Changing a minibinder against an alphaproteobacterial acetyltransferase

The target is an acetyltransferase from Alphaproteobacteria, or possibly one domain of it. Its binding site is mostly helical, taking in a stretch from asparagine to aspartate along one part of the chain and a second helical patch beside it, with strands and loops at the edges.

Target sequence: MIMKFVLRNGNLNDIGALAACHFKCFVDAHQDILPQPLLDDFQLPQALKHWRSEFVAQAEDEDRGIFVLEAENNRIIGFANCGAAQAKSSNSLGQGEIFSLFVEADYQGFGLGKALMLAASRWLICRGLFSGGMWVVEDNGIGRRFCEDLGARNVARRRVTNKGYQITKIGLSWADFSEVAQLECEVPQWGTN

Starting binder, 63 residues: SEEELKKMLLKLLKEMDPEELINFLSSVAEIAERNKDEEKFLEQLESIIEAYEFVLKKKRKRK

This is the structural model for those sequences.
Amino acid sequence: MIMKFVLRNGNLNDIGALAACHFKCFVDAHQDILPQPLLDDFQLPQALKHWRSEFVAQAEDEDRGIFVLEAENNRIIGFANCGAAQAKSSNSLGQGEIFSLFVEADYQGFGLGKALMLAASRWLICRGLFSGGMWVVEDNGIGRRFCEDLGARNVARRRVTNKGYQITKIGLSWADFSEVAQLECEVPQWGTN
Amino acid sequence: SEEELKKMLLKLLKEMDPEELINFLSSVAEIAERNKDEEKFLEQLESIIEAYEFVLKKKRKRK
């Protein structure tokens, strides 16, 4: 079966489907590495609140890149969210940051995560945010390998305490997002856009 | 189809604990408020139902 995919900018009409995708992906990626109480903190209402806030920030002329992947039936099966890096100089990965990037498990292995990263990297470069990266939970081996295979380097660690649990995140950084933006990306088939 | 969606929804409602049900219902209420077009509402509702079905299956397997 040949699958058709669309990569496009996200918008306010996507909030419900995007939140649903985020909820699924967060649980799938972290179910074996985060304690249950922390998994329980990220439910669908929290995902909805998150995306409402992100689209408000985008509308208020803040630099936010929001990209969605659609499979056939116009279902959102992946996304990326990026912008200017968080304002803590000791924990900064550079100028730009990919805040989240997910592809549903059934759609992994088709180059879709790389396509999202390319889109985010190009967007960041267009905004003058040439260096940066993303924070990944230390025990998230898949996420770490994904970034490293695209050329990211481990440059930082931070510990976050939540409900008495300490979670370690690593900072994966590119000195120049052009390292990603210039990569070739093969996706089996793009739909019309 | 709409009938298939109703069957999936009824199954989920039987499996949810009270906190999960409140989270689900509040999410449905928000998408209903945002989507006055019935077709768009049903599309988003389907996404939400599928997400909970996935998450609840993962939760059961971990126990």

Every structure and outcome here comes from computation, and none has been measured in a laboratory.

The binder meets the target with its second and third helices. The second lies along target L44, P45, L48 and R52, while the third runs from target N13 and G16, past A20, F23 and K24, to D28 and Q31. Each mutant is compared with the reference, meaning the best design so far, which is initially the starting binder. Changes always refer to binder residues.

R34K is predicted to weaken binding. Binder R34, in the second helix, packs against target R52 despite their shared positive charge. Lysine stays near that charge but no longer packs, and binder E30 also stops packing on R52. Arginine's flat guanidinium group can stack against another arginine, so lysine may keep the repulsion without the compensation. Binder E50 also comes close to the like-charged target E104.

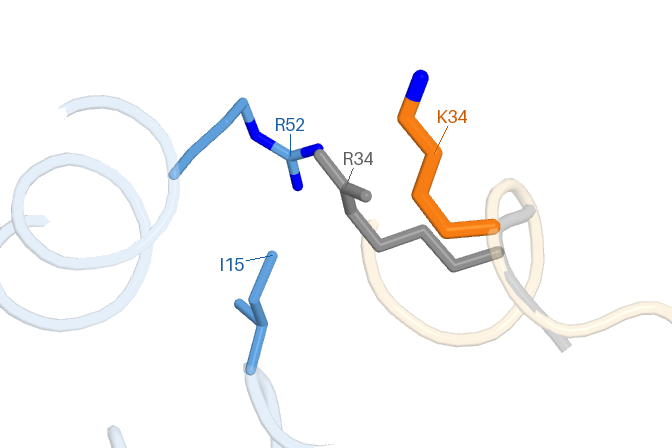
R34K beside target I15 and R52, with the old side chain in gray, the new one in orange and target residues in blue. Each close-up shows one of several predicted models, with close polar atoms joined by dashes; the description keeps to bonds found in a majority of the models.

With V55M, predicted affinity decreases. Binder V55, in the third helix, rests on target F23 and V27, whereas methionine keeps only F23. Contacts appear elsewhere, including a hydrogen bond from binder E43 to target N74, but binder S27 and E30 lose their packing on target L44, L48 and R52. The longer side chain may shift how the binder sits.

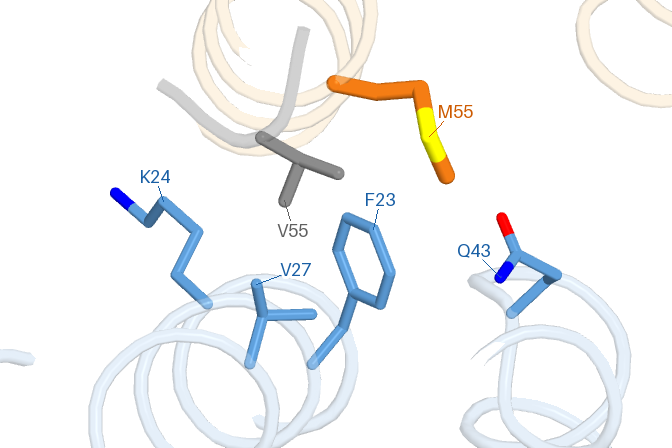
V55M with target F23, K24, V27 and Q43.

E30D/I31V/A51K scores far below the reference. In the reference, binder E30 packs on target L48 and forms a salt bridge with R52, I31 grazes target G16, and A51 sits against target A20 and K24. The mutant cannot be placed reliably, so its contacts are unknown. A shorter acid might fall short of R52, and a lysine might crowd A20 or repel K24, but the effects cannot be separated.

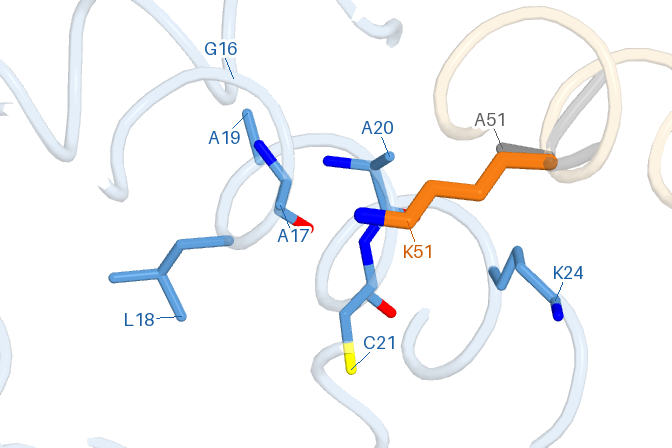
A51K, laid onto the reference pose, with target G16 through C21 and K24.

A51L alone is expected to reduce affinity sharply, again leaving no trustworthy pose. Binder A51 lies midway along the contact face of the third helix. Its methyl group lets that helix come close to target A20 and K24, and leucine probably needs more room than exists there, even though it too is hydrophobic.

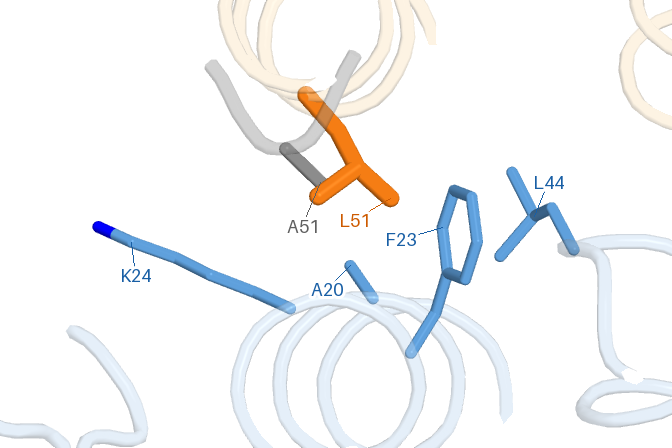
A51L with target A20, F23, K24 and L44.

The modelled interaction gets much weaker with E30I/A51G/R62V, and the binder's position becomes uncertain. Isoleucine cannot make the salt bridge to target R52, and valine cannot reproduce the hydrogen bonds from binder R62 to target Q36 and the backbone of Q31. Glycine cannot crowd anything, but it removes the methyl that touches target A20 and tends to destabilize helices. Any of these could contribute.

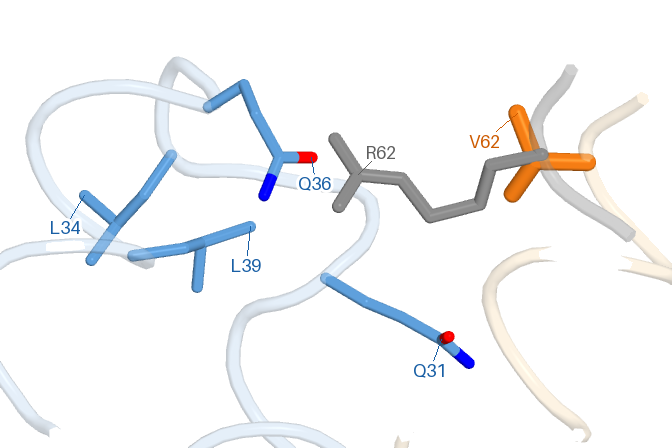
R62V, laid onto the reference pose, with target Q31, L34, Q36 and L39.

For S26I/A51V/R62Q, predicted affinity decreases steeply, with no dependable pose to inspect. Binder S26 only brushes target P45 in the reference, and glutamine at 62 could in principle still form hydrogen bonds. Valine adds branching right beside the backbone at 51, which makes it a plausible suspect given A51L, although it is not tested alone.

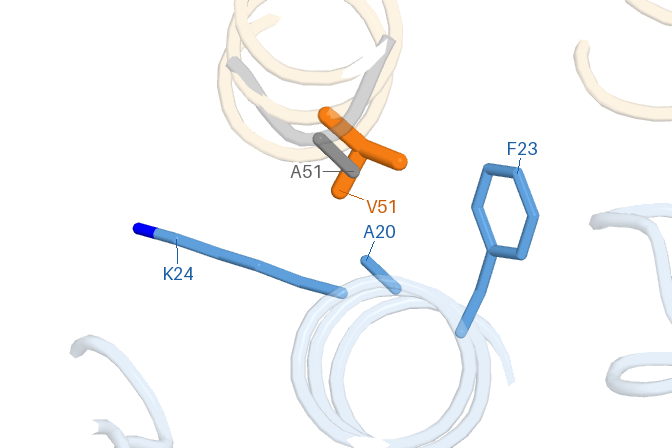
A51V with target A20, F23 and K24.

R34Q scores about level with the reference and is not kept. Glutamine makes only glancing contact with target I15 and R52, giving up arginine's packing along with its charge. Those losses may cancel, whereas lysine retains the unfavorable part. Binder E30 stops packing on R52 here too, so that loss alone is unlikely to explain the R34K result.

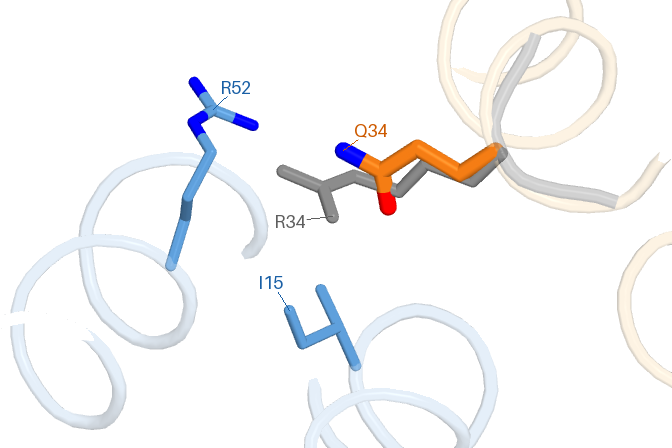
R34Q with target I15 and R52.

I31L/I48L/R62A is predicted to weaken binding greatly. The leucines keep the contacts of the isoleucines they replace, with 31 skimming target G16 and 48 packing on target L44. Alanine at 62 loses the hold on target Q31 and Q36, and binder E30 no longer packs on R52. The missing hydrogen bonds are the most visible difference, but the altered shape of either leucine could matter as well.

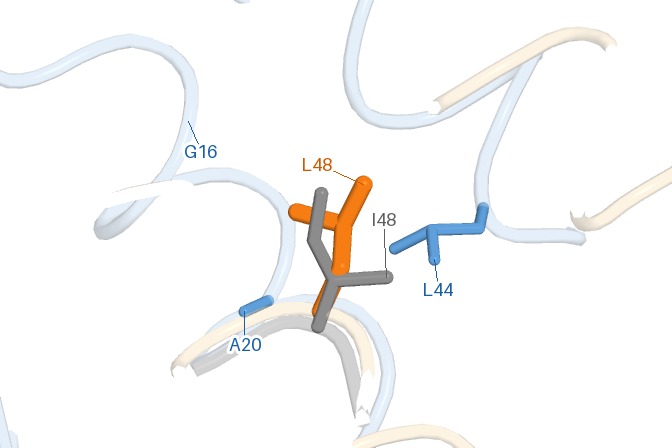
I48L with target G16, A20 and L44.

N23Q/Q44F/A51R is expected to reduce affinity by a wide margin, and no reliable complex emerges. In the reference, binder N23 packs on target P45, and Q44 hydrogen-bonds to the backbone of target N13 and G16. Phenylalanine has no polar group for those bonds, while arginine brings bulk and positive charge next to target A20 and K24. The contribution of each change is unresolved.

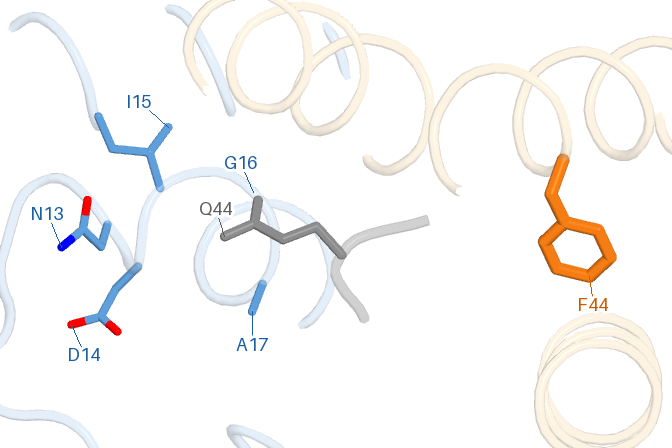
Q44F, laid onto the reference pose, with target N13 through A17.

With Q44N, the modelled interaction gets stronger. Asparagine, in the third helix, keeps the hydrogen bonds to the backbone of target N13 and G16, still packs on G16, and adds a bond to the backbone of A17. Nearby, binder N35 now bonds to the backbone of target N13, and binder R34 packs on target I15. The same amide on a shorter arm seems to fit this exposed backbone better, perhaps letting neighboring residues draw closer. This mutant becomes the reference.

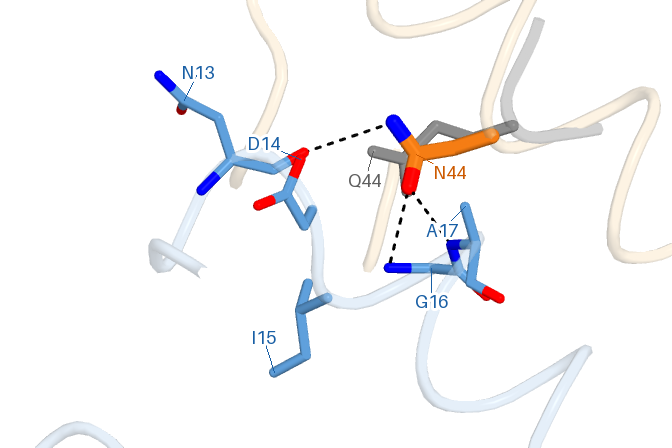
Q44N with target N13 through A17.

N23K scores far below the new reference. Lysine, in the second helix, retains asparagine's packing on target P45 and also reaches target Q43, so the contacts do not explain the drop. Its length or positive charge may be unsuitable here. Touching more of the target does not guarantee a better prediction.

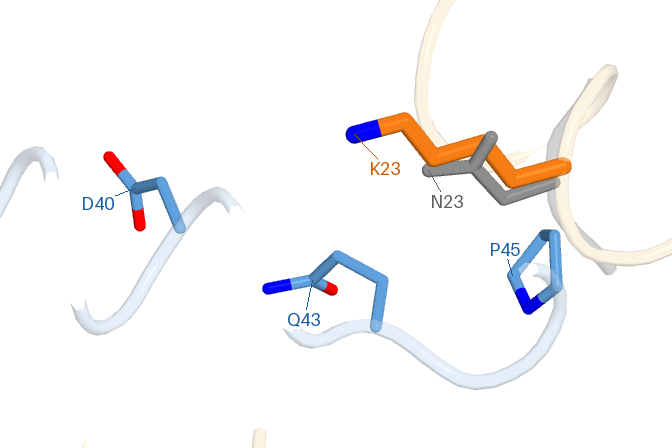
N23K with target D40, Q43 and P45.

Predicted affinity increases with L10A/L12I/N23D. Binder positions 10 and 12 lie in the first helix and have no lasting contact with the target before or after, while aspartate at 23 packs on target P45 just as asparagine does. The gain is not visible in these contacts. It could come from the negative charge at 23 or from changes within the binder's own fold, and no mutant separates them. All three changes join Q44N in the reference.

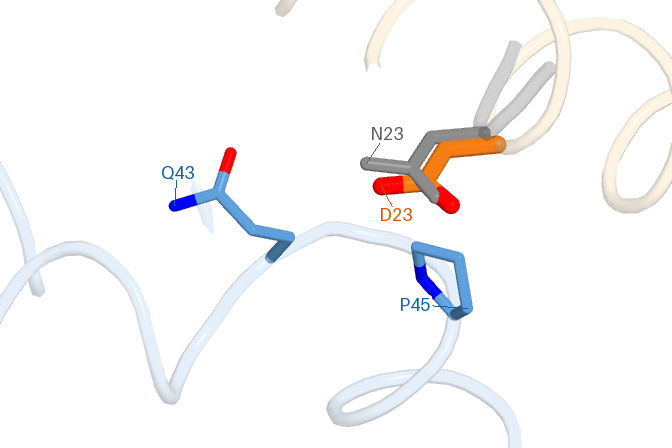
N23D with target Q43 and P45.

I48M is predicted to weaken binding. Binder I48 now packs on both target G16 and L44, and methionine touches the same residues. The difference may be one of fit, with the branched, more rigid isoleucine filling this space better than a flexible chain. That would also be consistent with the earlier mutant carrying I48L.

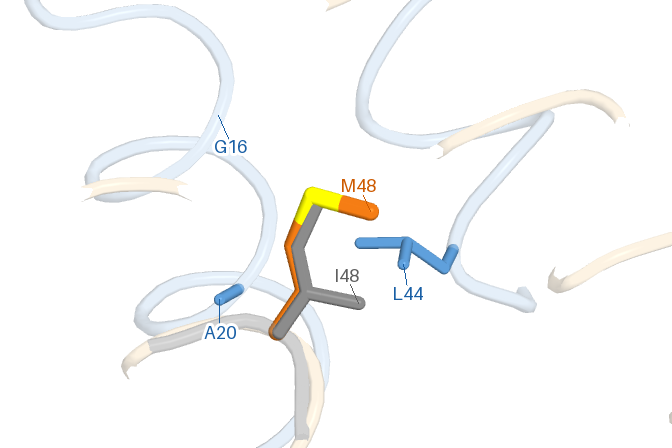
I48M with target G16, A20 and L44.

D23W/K40H/A51I makes the modelled interaction far weaker and leaves the pose undetermined. Tryptophan puts a large ring where aspartate meets target P45. Binder K40 packs on target N13 and forms a salt bridge with D14, though it also lies near the positive R8, and a mostly neutral histidine would probably lose that bridge. Isoleucine again enlarges position 51, but it cannot be singled out.

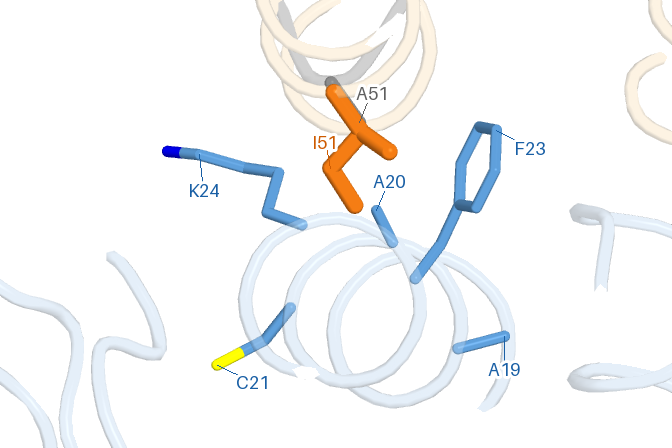
A51I, laid onto the reference pose, with target A19, A20, C21, F23 and K24.

K7Q leaves predicted affinity essentially unchanged, and the reference stays as it is. Neither lysine nor glutamine at this first-helix position makes steady contact with the target, which probably explains why removing the charge matters so little.

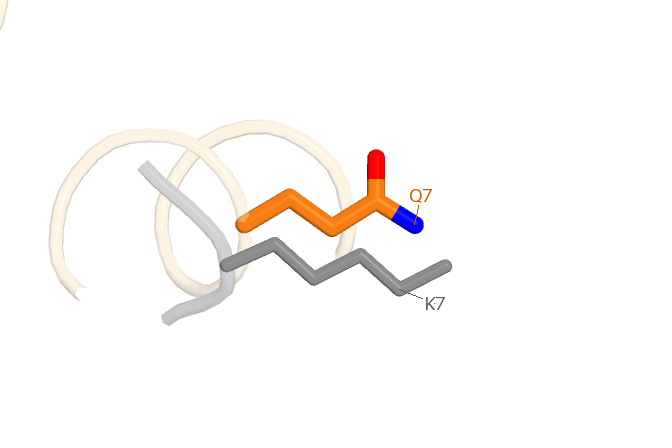
K7Q, with no target residue near enough to be drawn.

The best design overall is L10A/L12I/N23D/Q44N. It scores far above the starting binder, and its interface is predicted with confidence.

Final sequence: SEEELKKMLAKILKEMDPEELIDFLSSVAEIAERNKDEEKFLENLESIIEAYEFVLKKKRKRK

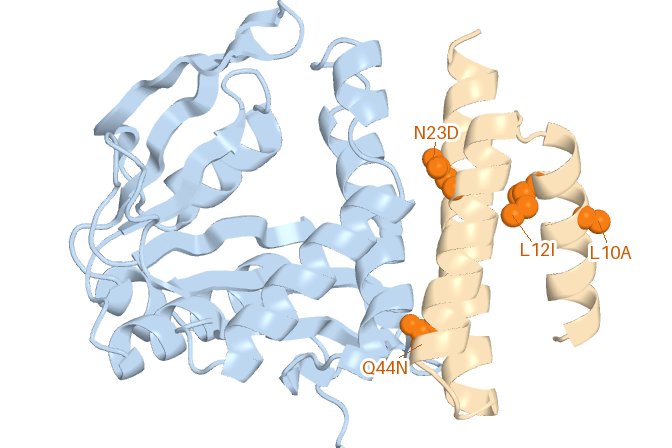
The final complex, with the target in pale blue, the binder in pale orange and side chains that differ from the start as orange spheres.

The predictions favor a third helix that lies close against this target. At binder position 44 they favor a short amide that bonds to the backbone of target N13, G16 and A17. At 51 they favor alanine against target A20 and K24: every mutant that replaces it loses a reliable pose, although only leucine is tested alone. Branched hydrophobic residues are preferred to methionine at 48, on target G16 and L44, and at 55, on target F23 and V27. Binder Y52 and F54 add aromatic packing, on target F23 and L44 and on K24 and D28 respectively, but are never varied.

Around that core, the final model pairs binder E30 with target R52, K40 with D14, E50 with R75 and K58 with D28, though none of these salt bridges is tested in isolation. The starting contacts of binder R62 are absent from the final interface, so its importance is uncertain. Near target P45, position 23 accommodates a short asparagine or aspartate, and facing target R52, position 34 accepts arginine or glutamine. The predictions argue against lysine at either position, against methionine at 48 or 55, and against added bulk at 51.